Side-chain substitutions in a minibinder against a de-N-acetylase

The surface that this binder covers on the delta-lactam-biosynthetic de-N-acetylase from Eubacteriales is built from loops and neighboring helices, with aromatic rings lying among charged side chains. The binder is a 63-residue miniprotein that meets it with two helices. All structures here are models, and every effect on binding is a computed estimate that no experiment has checked.

Target sequence: MKKMLSLFLAVFFLLTISCQKSSQMPPKSNNNSLNLNINQGDIANQSTTTDFDTPSNLSNKTIPWGLGPNKNHVPPSIPMEHKTILDKYSGYYLGDTSKKVIYITFDEGYEIGYTSVILDILKSNDVKAAFFVTRHYIIKEPDLIKRMVNEGHIVCNHSSTHPSMPSIANNIESFTKEFTDTEAAFKDVTGIDMPKFFRPPKGEFSEKVLYLTQKLGYKTVFWSFAYKDWLVDQQPSEKYAYDKIMSSTHNGEIMLLHAVSKTNANILDSVIKELKKQGYRFGTLYELN

Starting binder: NKKIEENEKELQKLGKRFMELAEKFAESKDSLSDDEKEQYEYDMQMLARMMKSTLKDLIKELQ

Here is the predicted structure of the unmutated complex.
Amino acid sequence: MKKMLSLFLAVFFLLTISCQKSSQMPPKSNNNSLNLNINQGDIANQSTTTDFDTPSNLSNKTIPWGLGPNKNHVPPSIPMEHKTILDKYSGYYLGDTSKKVIYITFDEGYEIGYTSVILDILKSNDVKAAFFVTRHYIIKEPDLIKRMVNEGHIVCNHSSTHPSMPSIANNIESFTKEFTDTEAAFKDVTGIDMPKFFRPPKGEFSEKVLYLTQKLGYKTVFWSFAYKDWLVDQQPSEKYAYDKIMSSTHNGEIMLLHAVSKTNANILDSVIKELKKQGYRFGTLYELN
Amino acid sequence: NKKIEENEKELQKLGKRFMELAEKFAESKDSLSDDEKEQYEYDMQMLARMMKSTLKDLIKELQ
């Protein structure tokens, strides 16, 4: 036990020195290399045939989720190939673009103290959101999970270990376990079944991932708006964040925010109030067809 | 104690993942783009925060 404490403190100290000097890193070959599968520990599974209930012609090429330009409040586009795959396998990045409706969503891998403030703001504005949570989050924050459910939010699956899903899609057992371990944790905490919405960790998917996710009964939910709010020690200014959100609004928007953002916690009330003033309604993911 | 054992196992698993990711980052750093470095930073931040939370629970359980 004392050895683990010492190792953790030493690793944490080295992390704060190294990671604080990093600025930005777009994906390159190393994020998609077989070495990134070390978290799963099973690169050899790519040579193993899947169980024969999965078509062998599905691509497992990793696609990072990305959006075209969002100009003049027009919903951003995606490549037609990606739209075709989403449509085929119950993937969504927009709601009803014929209506002034926005869907607020949060990704939650760990808690740093802002989720209760966010829930207070949502309650005071009568807004229901979706929270995509990992197994770790559910286990460590059972009272917040219960509160989300009790206050009418949708608590959605964000995997068990937050892996790149294509990296494990060739091992059906590992792939399925990423969903079922999270579902089991949710059931243990809340006594009810987890809603069947999934957001791929890191925004990484493949045709095979979307197929397998659909076969597990899930709708895959991406986003049509996000901004760089996920680095705790590199938060944007409130003015920049507010202006970014407001300039990017569009009908049917699925808004991705991170609850670890102090900036988001500070501006969310003003964002909701202004969007309501502009005539937007806040919908829920159950509206997705 | 079952809670202590579970948190110790979780902390060891998270620590292994963190060390493997940090080693890979150090080996690749000179060849990584800025976006790739940011992805490593995000992944390491998430693992470190999960370890901190698990460690906090473990310390509380040992008191």

Each mutant is made from the parent sequence, meaning the best design so far, and is compared with it. Substitutions carry forward only when the mutant is superior by the score.

L14Y replaces a leucine in the binder's first helix that only grazes target His136. Predicted affinity is essentially unchanged. The tyrosine lies against His136 and hydrogen bonds to it as the binder shifts, so an added contact need not bring an advantage.

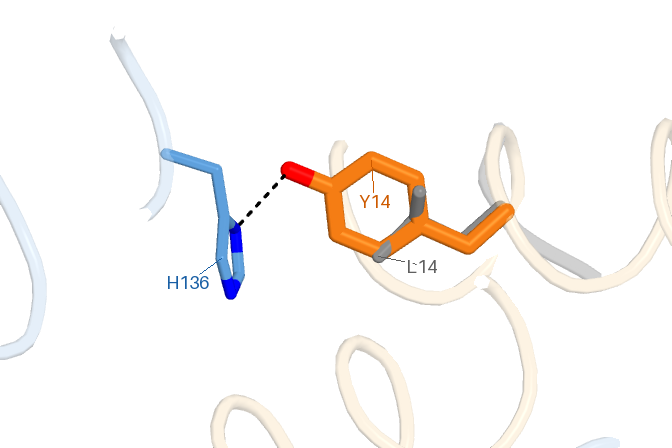
L14Y beside target His136, with the old side chain in gray, the new one in orange and the target residue in blue. Dashes in these pictures mark polar contacts in a single prediction; the description keeps to bonds found in a majority of the models.

F25Y and S31M alter two first-helix residues that have no lasting contact with the target. The mutant scores level with the parent sequence. Neither new side chain engages the target, although a shift adds nonpolar contacts near its N-terminus and separates binder Arg49 from target Ile112.

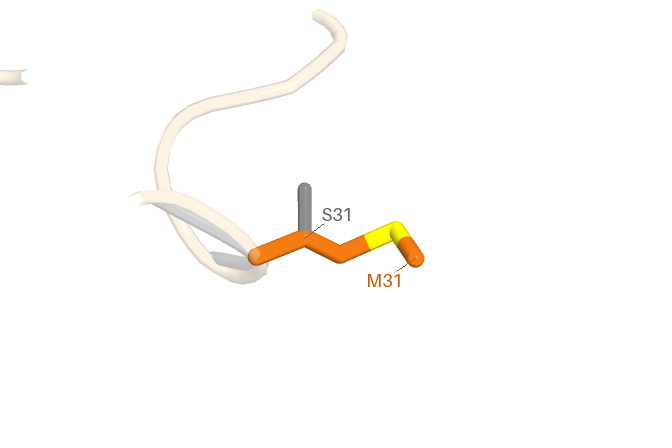
S31M, with no target residue near enough to draw.

In the second helix, M46L changes a methionine resting on target Tyr110 and His162. Predicted binding holds steady. Leucine keeps both partners and adds target Gly109, which suggests that either hydrophobic side chain can fill this spot.

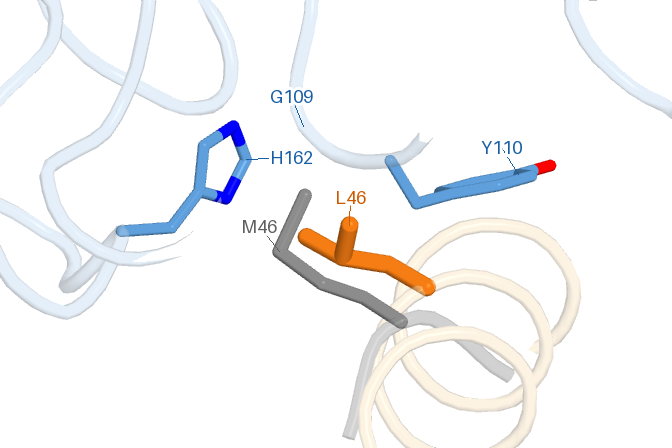
M46L with target Gly109, Tyr110 and His162.

Y40F removes the hydroxyl from a second-helix tyrosine that has no consistent target partner. This makes little difference to predicted affinity. The phenylalanine is equally uninvolved, and new contacts elsewhere with target Phe8 and Val11 bring no evident benefit.

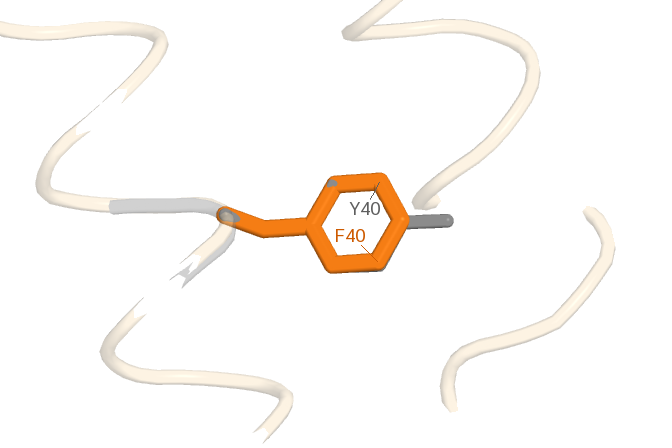
Y40F, with no target residue within drawing range.

E38S and Y42F change a glutamate that forms a salt bridge with target Lys228 and, one turn along the second helix, a tyrosine lying against target Trp230. Predicted affinity increases, and the mutant becomes the parent sequence. Ser38 brushes target Trp230 and Leu231, while Phe42 stays on Trp230. A smaller side chain beside a less polar ring may let the helix settle against this loop, but the two effects cannot be separated.

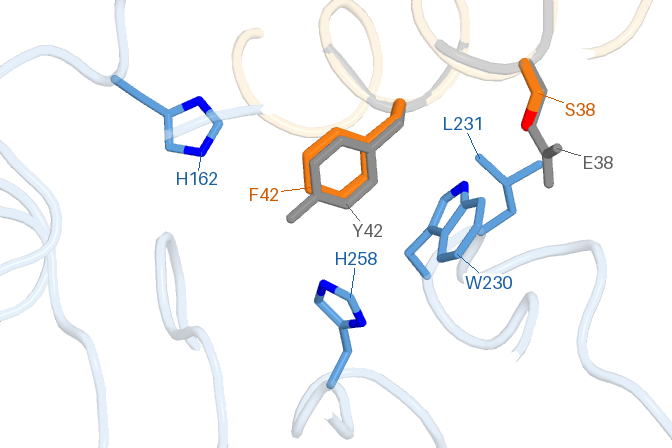
E38S and Y42F with target His162, Trp230, Leu231 and His258.

R17N and L47Y involve both helices. Binder Arg17 hydrogen bonds to the backbone of target Thr161, whereas Leu47 has no stable partner. The pair is predicted to boost binding, and both substitutions are kept. Asn17 preserves the backbone bond, and Tyr47 leans on target His162 while hydrogen bonding to its backbone and to target Lys202. Tyrosine's reach and hydroxyl plausibly suit this polar patch, though the shorter, less flexible asparagine may also help. The gain comes despite lost hydrogen bonds from binder Asn7 and Gln45.

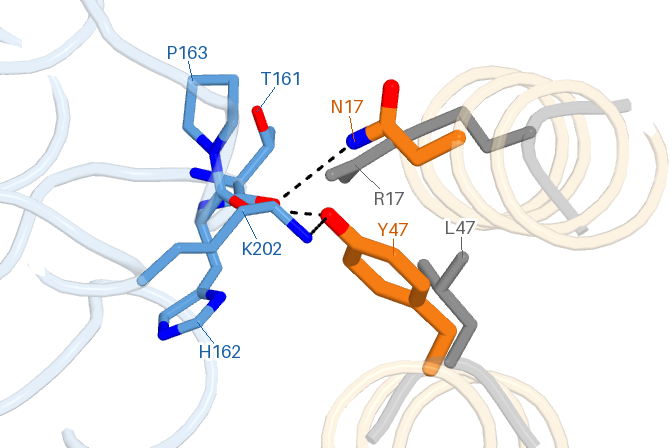
R17N and L47Y with target Thr161, His162, Pro163 and Lys202.

D35W replaces a second-helix aspartate that, in the current parent sequence, forms a salt bridge with target Lys228. The mutant is superior by the score and is carried forward. The tryptophan spreads across target Tyr227, Lys228 and Trp230. Covering two aromatic residues and the lysine's hydrocarbon stem is probably worth more than the ion pair, for which water competes.

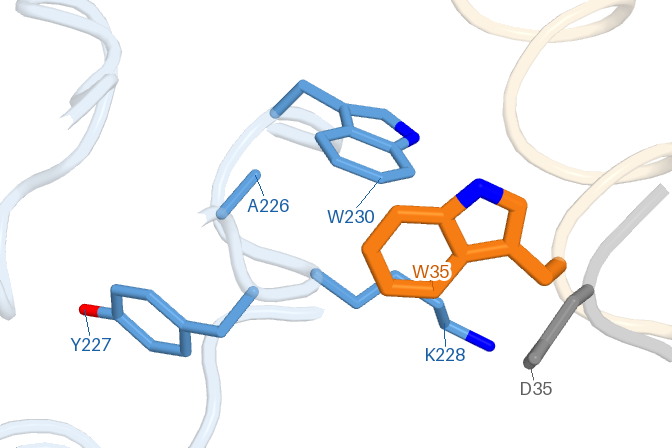
D35W with target Ala226, Tyr227, Lys228 and Trp230.

F18W and A26V enlarge first-helix residues that touch target Cys19 and Met25, respectively. Predicted affinity hardly moves. Trp18 meets target Phe8 instead, and Val26 finds no regular partner, hinting that the target's N-terminal stretch offers no well-defined pocket here.

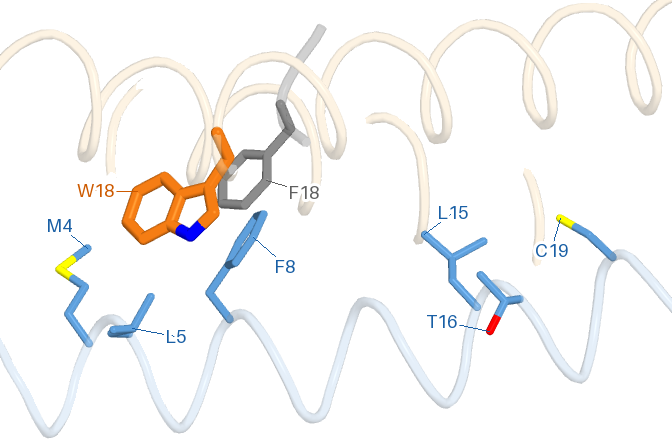
F18W among target residues including Phe8, Leu15 and Cys19.

M19I and F25H also fall in the first helix, where Met19 rests against target Leu15 and Phe25 skims target Ser22. The score is comparable to that of the parent sequence. Ile19 just reaches target Ser18, and His25 makes no persistent contact, so the original contacts may have contributed little.

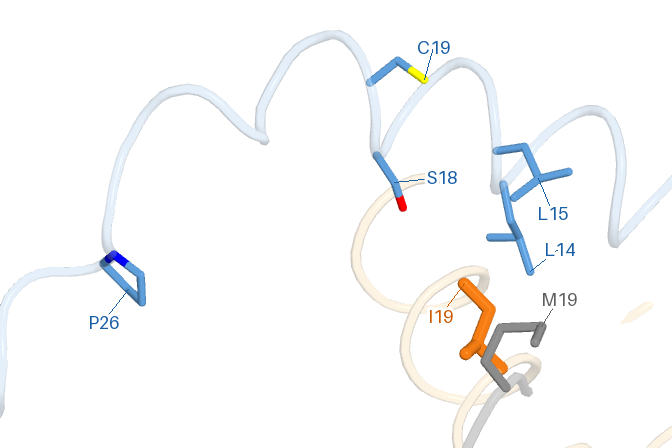
M19I with target Leu14, Leu15, Ser18, Cys19 and Pro26.

L14Y is now paired with L55A. In the parent sequence, binder Leu14 touches target Thr161, and Leu55 in the second helix touches target Leu9. Predicted binding stays about the same. Tyr14 keeps the Thr161 contact, while Ala55 loses touch with the target. Unless opposing effects cancel, neither leucine seems specifically required.

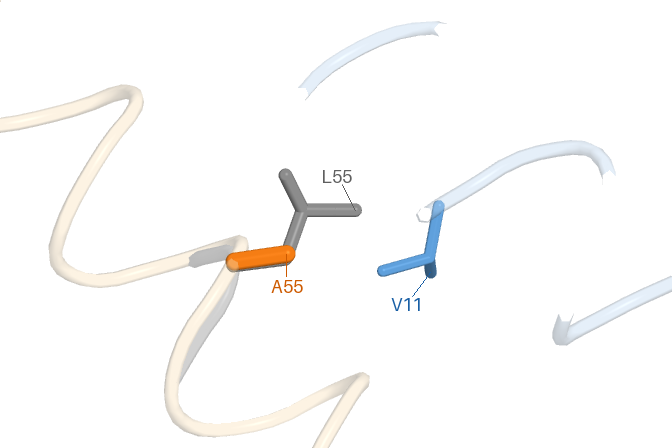
L55A near target Val11.

Q39M exchanges a second-helix glutamine that lies against target Trp230. No appreciable change in affinity is predicted. Methionine touches the same residue, so greater hydrophobicity alone appears to add little here.

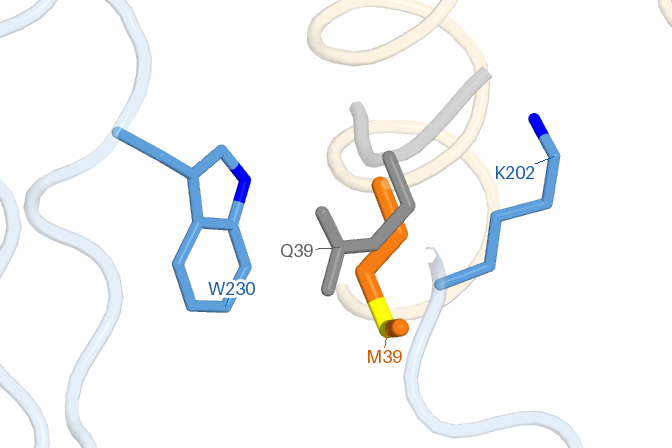
Q39M with target Lys202 and Trp230.

E10Y and Q39K combine another change to that glutamine with one in the first helix, where Glu10 forms a salt bridge with target Arg135 and a hydrogen bond with target His136. With this pair, predicted affinity increases, and both enter the parent sequence. Tyr10 nestles against target Arg135, His136, Ser160 and Thr161 and hydrogen bonds to the Ser160 backbone, while Lys39 remains on Trp230. The ring's broad fit is a plausible cause, although neither substitution is tested alone. Binder Lys13 also loses a salt bridge to target Glu178 and ends up near target Lys177.

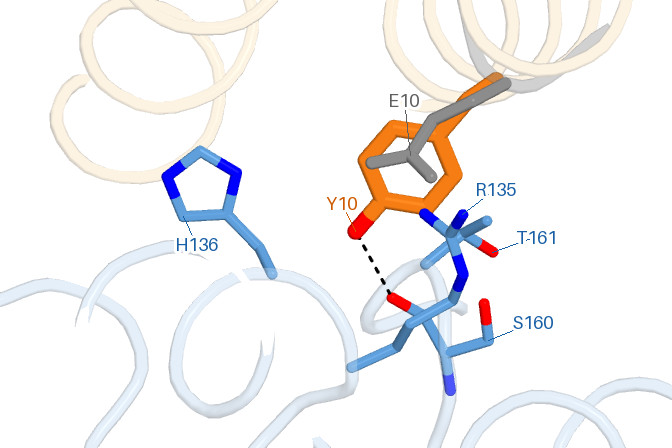
E10Y with target Arg135, His136, Ser160 and Thr161.

R49K and S53E lie in the second helix, where Arg49 rests on target Tyr110 and Ser53 lightly contacts target His136 and Lys140. The mutant is on a par with the parent sequence by the score. Lys49 retains Tyr110, and Glu53 presses against His136 with a hydrogen bond. The cost of stripping water from a carboxylate may offset that bond.

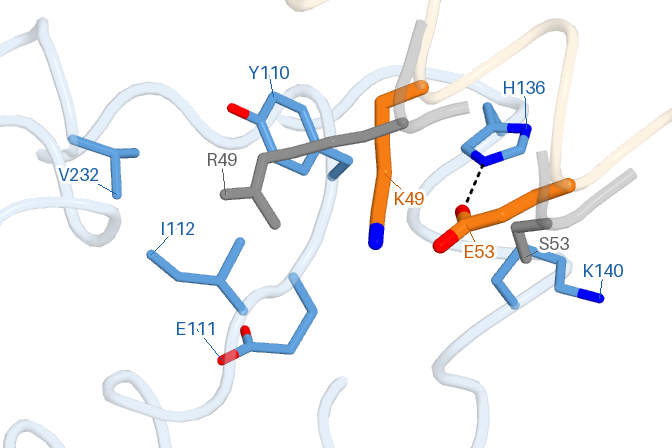
R49K and S53E with target residues including Tyr110, His136 and Lys140.

L21T puts a small polar residue in place of a first-helix leucine at the fringe of target Lys202. Predicted affinity remains similar. Thr21 hydrogen bonds to that lysine, but binder Tyr47 loses its own bond to it, which looks like an even trade.

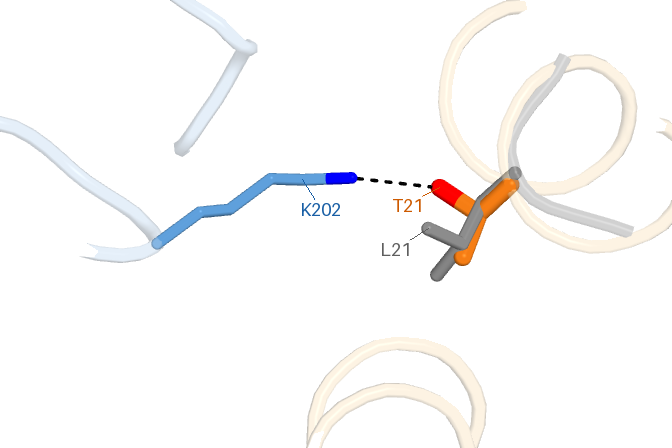
L21T beside target Lys202.

L14N and D43Q change the leucine on target Thr161 and a second-helix aspartate that forms a salt bridge with target Lys202. Together they are predicted to diminish binding, and the parent sequence stands. Asn14 scarcely reaches Thr161, Gln43 touches Lys202 without pairing charges, and binder Tyr10 loses packing against target Arg135 and Ser160. The missing charge, the looser packing or both could be responsible.

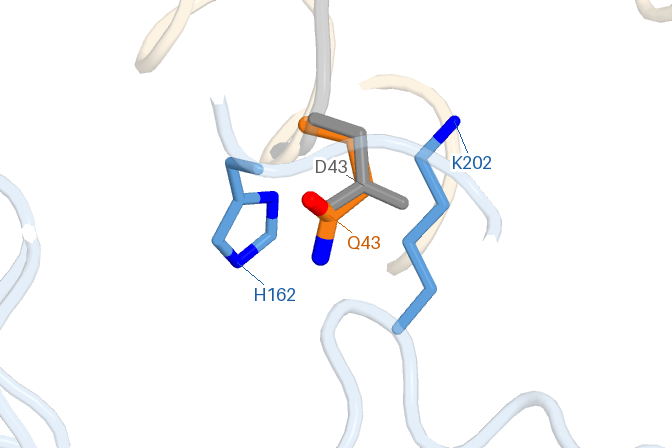
D43Q with target His162 and Lys202.

K13L replaces a first-helix lysine that touches target Thr161 and sits near the like charge of target Lys177. The predicted effect on binding is negligible. Leucine keeps the Thr161 contact and removes the charge, so any repulsion is probably mild.

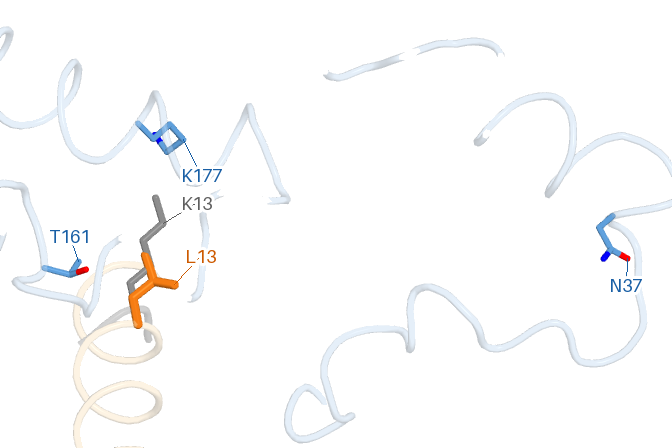
K13L with target Asn37, Thr161 and Lys177.

The best design carries E10Y, R17N, D35W, E38S, Q39K, Y42F and L47Y. It is far superior to the starting binder by the score, and its interface is predicted with confidence.

Final binder: NKKIEENEKYLQKLGKNFMELAEKFAESKDSLSDWEKSKYEFDMQMYARMMKSTLKDLIKELQ

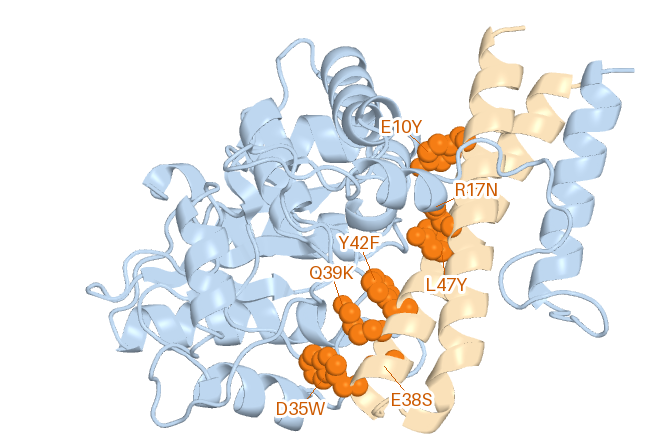
The final complex, with the target in pale blue, the binder in pale orange and side chains that differ from the start as orange spheres.

For this target, the predictions favor aromatic side chains laid across its loops. The clearest case is binder Trp35 on target Tyr227, Lys228 and Trp230, accompanied by a small Ser38 and a nonpolar Phe42. Along the target loop from Ser160 to Pro163, they favor side chains that both pack and hydrogen bond to the backbone, namely binder Tyr10, Asn17 and Tyr47. Apart from Trp35, these preferences rest on paired substitutions. Binder position 46 accepts methionine or leucine against target Tyr110 and His162, while binder Lys24, Asp43 and Asp57 supply opposite charges for target Glu204, Lys202 and Lys140, respectively.

The predictions argue against neutralizing binder Asp43 while also placing a small polar residue at position 14. They give little reason to pursue contacts with the target's N-terminal stretch, or to add a hydrogen bond that merely displaces another.